Side-chain requirements of a nanobody against an AtuA-like ferredoxin-fold protein

The site on this AtuA-like ferredoxin-fold domain-containing protein from Pseudomonadota poses a problem of mixed chemistry. Its strands and flanking loops present hydrophobic side chains among charged, mostly basic ones, so a binder must cover nonpolar surface without stranding polar groups. All structures and outcomes here were computed, and experiments might show different effects on binding.

Target sequence: MRGLAARRPPACAESGEDQEEVRLIALAWSRSGDKGNLSNIGLVARKAEWLPLLWSRVTPERVHAYFAHLVHGKVERFYLPGTASMNLLLHEALDGGGPSSMRLDPLGKGRGQMLLDMTVPVPRSVAAEVRRRS

Starting nanobody: QVQLVESGGGLVQPGGSLRLSCAASGFIFFVYGMSWVRQAPGEGFEWVSSIDPFDFKYDGDSAKGRFTTSRDDAKNTLYLQMSNLQPEDTGVYYCATDGAYSDESEFESWGQGTQVTVSS

The two are predicted to dock like this:
Amino acid sequence: MRGLAARRPPACAESGEDQEEVRLIALAWSRSGDKGNLSNIGLVARKAEWLPLLWSRVTPERVHAYFAHLVHGKVERFYLPGTASMNLLLHEALDGGGPSSMRLDPLGKGRGQMLLDMTVPVPRSVAAEVRRRS
Amino acid sequence: QVQLVESGGGLVQPGGSLRLSCAASGFIFFVYGMSWVRQAPGEGFEWVSSIDPFDFKYDGDSAKGRFTTSRDDAKNTLYLQMSNLQPEDTGVYYCATDGAYSDESEFESWGQGTQVTVSS
């Protein structure tokens, strides 16, 4: 039931299946914005059934490592099953008043678009479906 | 303490309009999706609409074309603009969080509801 109760992410089944690296763009699309020195990134699963996989792979540690030169504080994540999405909150991602913020990215990419280039391992069955959809 | 307080309900004539509000406190509002759900007398809950943290909106069948969900993150407030109301829209309207689960916390929250009555 959408929006009526919090749902825990289901455990992503451990698979004996071989894993294949795919870019997040194959699994999700993204949205991003800023609130002061917080950076807010949403990942919307292209298929709702992939949300648990996204959650299991897009961890605070992996995101922090991916943005290590930009994020000085913690990374939090939020499971949003009502919209088949998850949200990331990156603390101290914009400096506290300086002009060195990634808001001035010379390539025009937002942080959400940057995150979509990160690769994550997925079961080969998912990778095959990703190839069919592309 | 997480709180969601709905307001703005009332009695309107068919074809009328109402704007519902939901004041949120006790959590980081702008990182959560939010939903409106309603319950007609003697019925189960019906999902009305949802809005994600980035203002993307998802409408249930009953809401399409008549209701507009919006949010004001600066005021921690969710809105439902209802137009062309009909008697079948009568019920209690609830505001609810979507995404009340994180690595550090888990909560389920919805308000006490606000009554909407559409009647001549």

Numbering is sequential along each chain and follows no antibody scheme. Each mutant was made from and compared with the best design so far, termed the parent.

1. D103Y, in CDR3, was predicted to be deleterious. The aspartate had formed a salt bridge with target R77, which a neutral ring cannot replace, and the mutant could not be placed reliably.

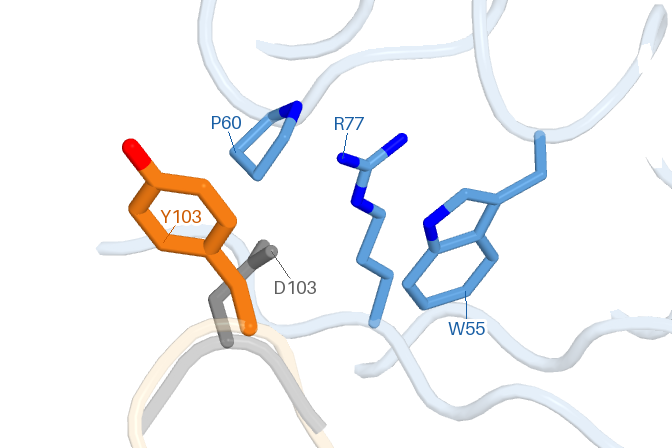
D103Y near target W55 and R77, with the old side chain gray, the new one orange and target residues blue. Only one of the repeated predictions is pictured each time, with dashes for its possible hydrogen bonds; the text counts only contacts that most of the models share.

2. G33H+F54I+F107L scored far below the parent and had no dependable pose. In CDR2, F54 had covered target R31, S32, N40, I41 and G42, whereas binder G33 and F107 only grazed the surface. Losing that broad aromatic contact was a plausible cause, although it was not isolated.

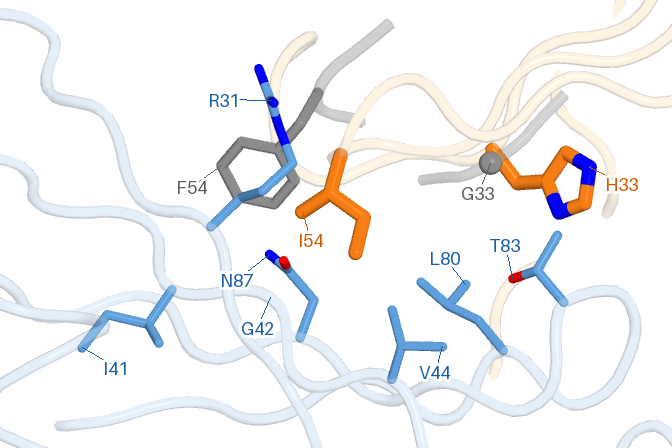
F54I and G33H with target R31, I41, G42 and L80.

3. D98E+E104T+S105P, all in CDR3, gave a much poorer predicted binder of uncertain placement. D98 had hydrogen-bonded to the backbone of target G82, E104 had paired with target K74, and S105 had lacked a steady partner. Either disturbed polar contacts or a loop constrained by proline could have been responsible.

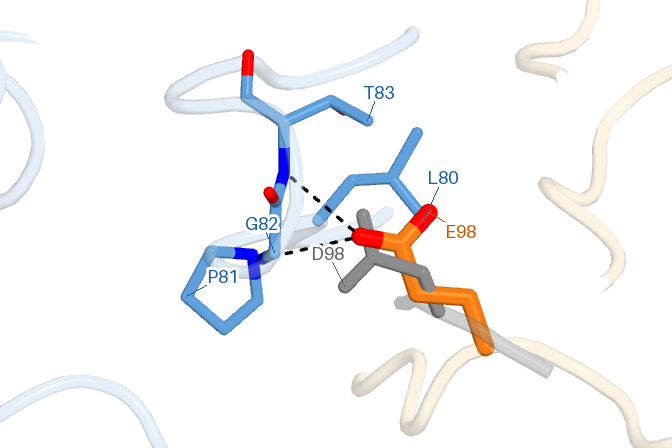
D98E beside target L80, P81, G82 and T83.

4. D52G+D98E+S102D was predicted to be beneficial and became the parent. CDR2 position 52 gave up its salt bridge to target R31, E98 only brushed target G82, and position 102 stayed against target F78. Elsewhere, binder Y58, D73 and D103 gained contacts with target R2, K35 and W55, respectively, and binder E104 no longer lay near the like-charged target E76. These adjustments may have outweighed the local losses, but no single substitution could be credited.

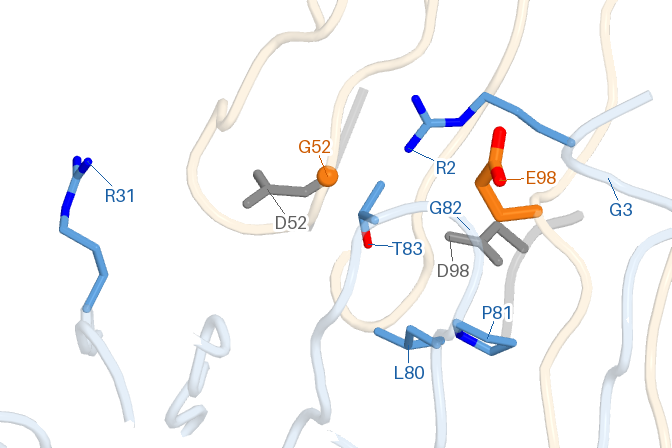
D98E and D52G with target R31, G82 and T83.

5. Y101L, in CDR3, scored below the parent. The tyrosine had rested against target R8, P9, W55 and Y79, sharing a backbone hydrogen bond with the last. Leucine lay against target F78 in a shifted pose, suggesting that it could not span the same surface.

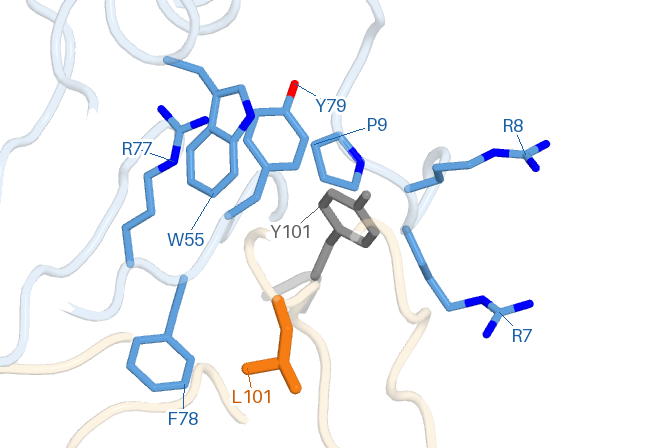
Y101L among target R8, P9, W55, F78 and Y79.

6. Y101W was a poorer predicted binder. Tryptophan kept the backbone bond to target Y79 and spread along target A6 to P9, but contact with target W55 disappeared, as did the salt bridge from binder E106 to target R8. The larger ring apparently fitted at its neighbours' expense.

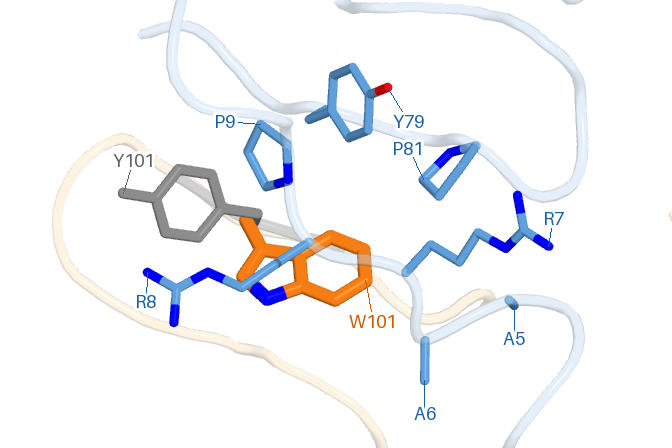
Y101W with target A6, R7, R8, P9 and Y79.

7. G99L was predicted to be strongly deleterious. This CDR3 glycine had lightly touched target G3, Y79, L80 and P81, and the mutant lacked a reliable pose. The loop probably needed either the small size or the backbone freedom of glycine.

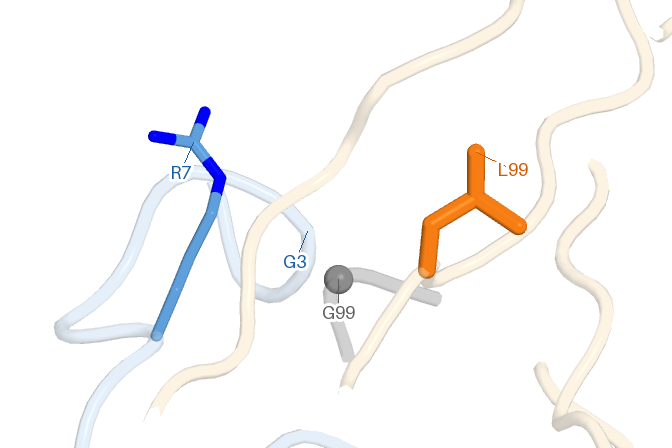
G99L laid onto the parent's pose, near target G3 and R7.

8. F56I, in CDR2, scored above the parent and was carried forward. Phenylalanine had contacted target R31 and V44, whereas isoleucine met target W29. A compact hydrophobic group may have suited this spot better, though the contacts did not establish why.

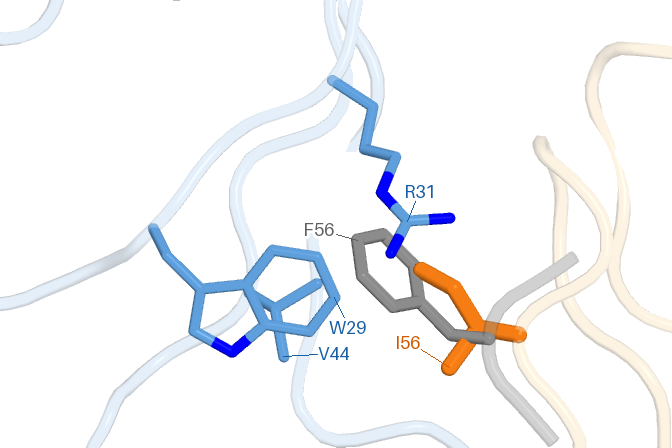
F56I with target W29, R31 and V44.

9. E108G yielded a much poorer predicted binder. The CDR3 glutamate had lain against target L4 and A5 and hydrogen-bonded to the backbone of A6. Glycine scarcely reached this N-terminal segment, and new contacts elsewhere, including a salt bridge from binder E98 to target R7, apparently did not compensate.

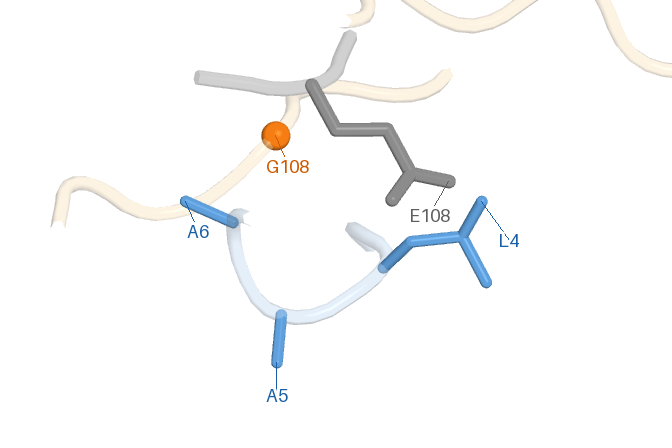
E108G beside target L4, A5 and A6.

10. G52D, a reversion in CDR2, scored far below the parent. Glycine had just reached target T83, and restoring aspartate left the placement uncertain. Because the same aspartate had paired with target R31 in the starting design, its cost probably depended on the other substitutions acquired since.

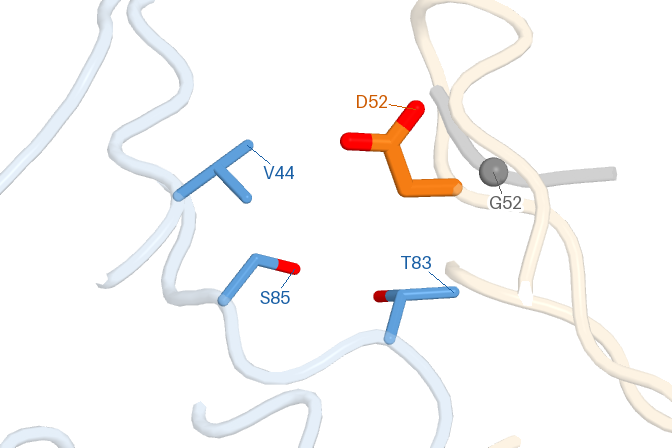
G52D near target V44, T83 and S85.

11. S105D was predicted to be roughly neutral and was not retained. Neither side chain at this CDR3 position engaged the target steadily, which may explain the tolerance, although framework W110 lost contact with target L4.

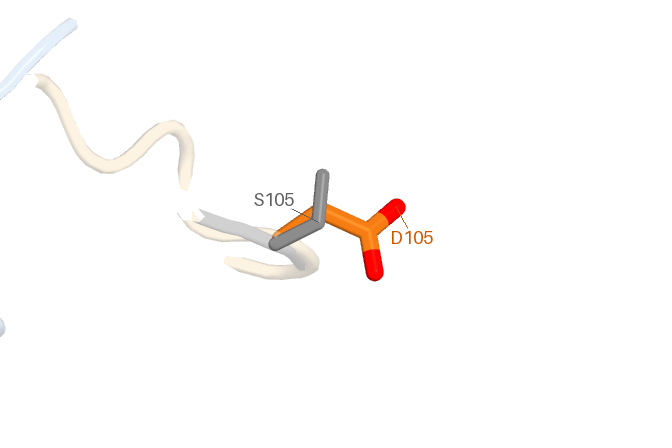
S105D, with no target residue close enough to be drawn.

12. A100S, in CDR3, made a better predicted binder and became the parent. Alanine had only skimmed target A6, Y79 and L80, whereas serine formed a backbone-to-backbone hydrogen bond with Y79. Binder E98 also gained packing against target L80 and a hydrogen bond to the backbone of G82. Since the bond to Y79 did not use the hydroxyl, serine may have acted through loop conformation.

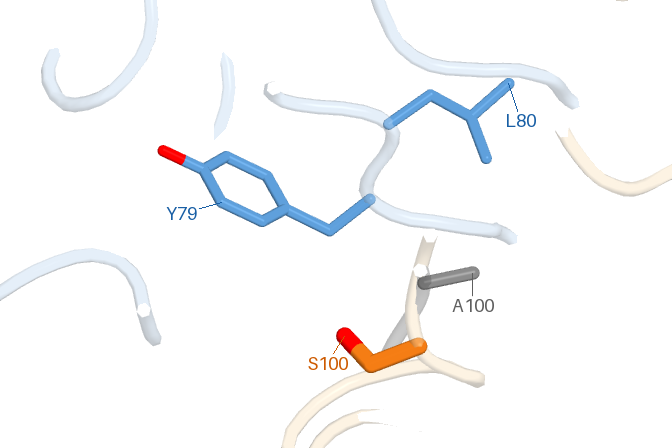
A100S beside target Y79 and L80.

13. S35D+I56E+G99D was predicted to be highly deleterious, and no trustworthy pose emerged. Each CDR received a carboxylate where it had approached nonpolar groups: S35 near target L4, I56 against target V44, and G99 near target Y79 to P81. Desolvating these charges was probably costly, though their effects were not separated.

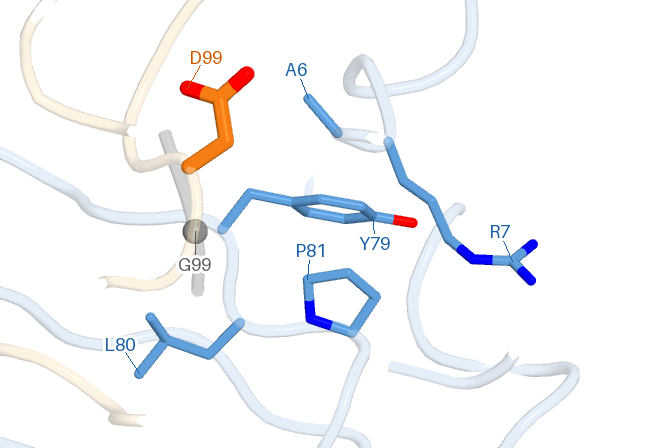
G99D with target R7, Y79, L80 and P81.

14. F54N, in CDR2, scored far below the parent. Asparagine hydrogen-bonded to the backbone of target R31 and N40 but lost the ring's packing against N40, I41 and G42. This single substitution suggested that polar bonds were a poor exchange for a flat ring over the strand.

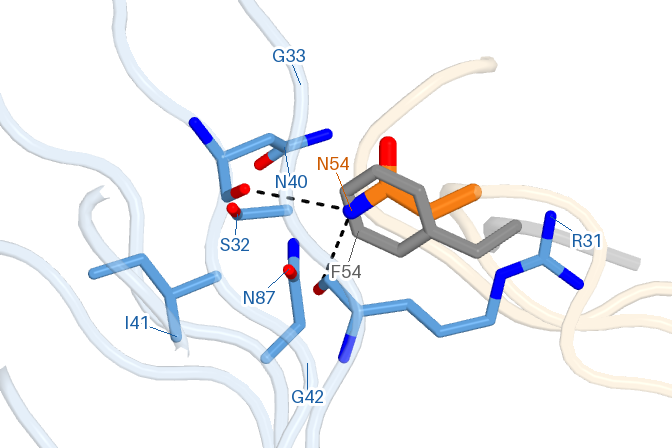
F54N with target R31, S32, N40, I41 and G42.

15. I51H+F54K+E106Y was a far poorer predicted binder and could not be positioned with confidence. Binder I51 had made only glancing contact with target T83, as had binder E106 with target A5 to R7. Replacing the F54 ring with a cation near target R31 offered a likely, though unisolated, explanation.

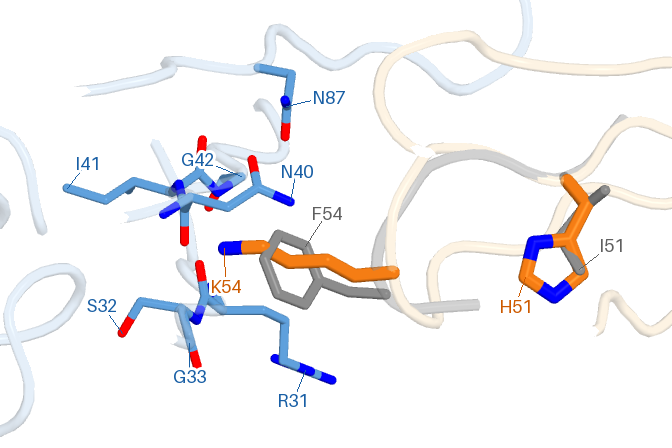
F54K and I51H laid onto the parent's pose, near target R31, N40 and G42.

16. V31A+G99I+Y101V was predicted to be severely deleterious. In CDR1, alanine preserved valine's contacts with target F78 and L89. In CDR3, I99 leaned on target R7 and R8, while V101 lost the hydrogen bond to target E76 and the packing on E76 and F78 that tyrosine had by then adopted. The earlier single mutants made the CDR3 changes the likelier causes.

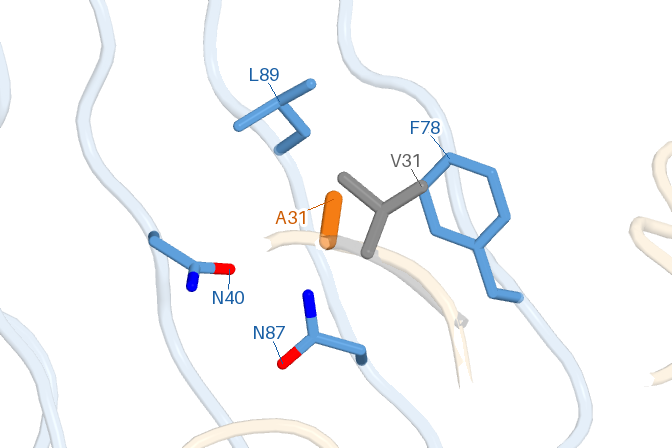
V31A among target N40, F78, N87 and L89.

17. F30Y, in CDR1, scored about level with the parent and was not kept. Phenylalanine had rested on target K35, N40 and L89, while tyrosine only grazed L38, N40 and L89. A new contact between binder I56 and target W29 may have offset the looser fit.

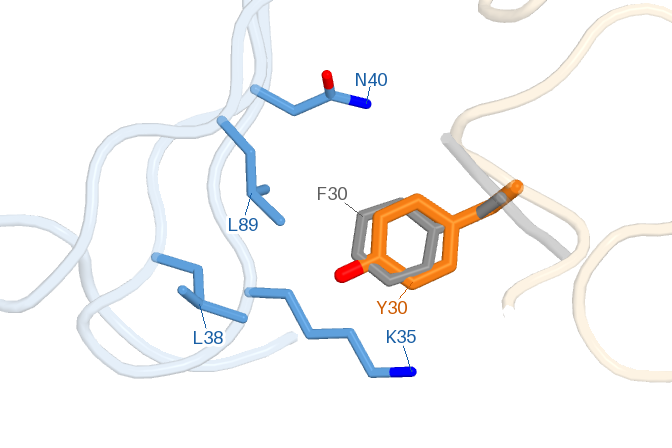
F30Y with target K35, L38, N40 and L89.

The best design overall was mutant 12, carrying D52G+F56I+D98E+A100S+S102D. It was a far better predicted binder than the starting nanobody, with a confidently modelled interface.

Final sequence: QVQLVESGGGLVQPGGSLRLSCAASGFIFFVYGMSWVRQAPGEGFEWVSSIGPFDIKYDGDSAKGRFTTSRDDAKNTLYLQMSNLQPEDTGVYYCATEGSYDDESEFESWGQGTQVTVSS

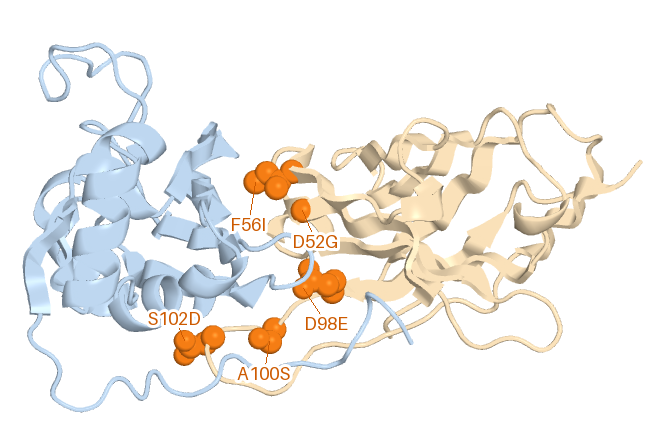
The final complex, with the target pale blue, the binder pale orange and side chains that differ from the start as orange spheres.

The predictions favored hydrophobic cover over the target's strands. Binder F54 lay across target R31, S32 and N40 to G42, CDR1 residues F30, V31 and Y32 together covered target F78 and L89, and a compact I56 met target V44. Nearby, glycine was preferred to aspartate at binder position 52 in the later background. Hydrophobic framework residues accommodated target M1 and L4.

In CDR3, the predictions favored backbone pairing and charge complementarity. Binder S100 and D102 bonded to the backbone of target Y79 and R77, binder E98 reached the backbone of target G82, and binder D102 and D103 formed salt bridges with target R77. Tyrosine was preferred to leucine or tryptophan at binder position 101, and glutamate to glycine at 108, while F30Y and S105D were tolerated. The changes to avoid in the binder, by these predictions, were removing the ring at 54, adding bulk at 99, resizing the side chain at 101 and losing the carboxylate at 103 or 108.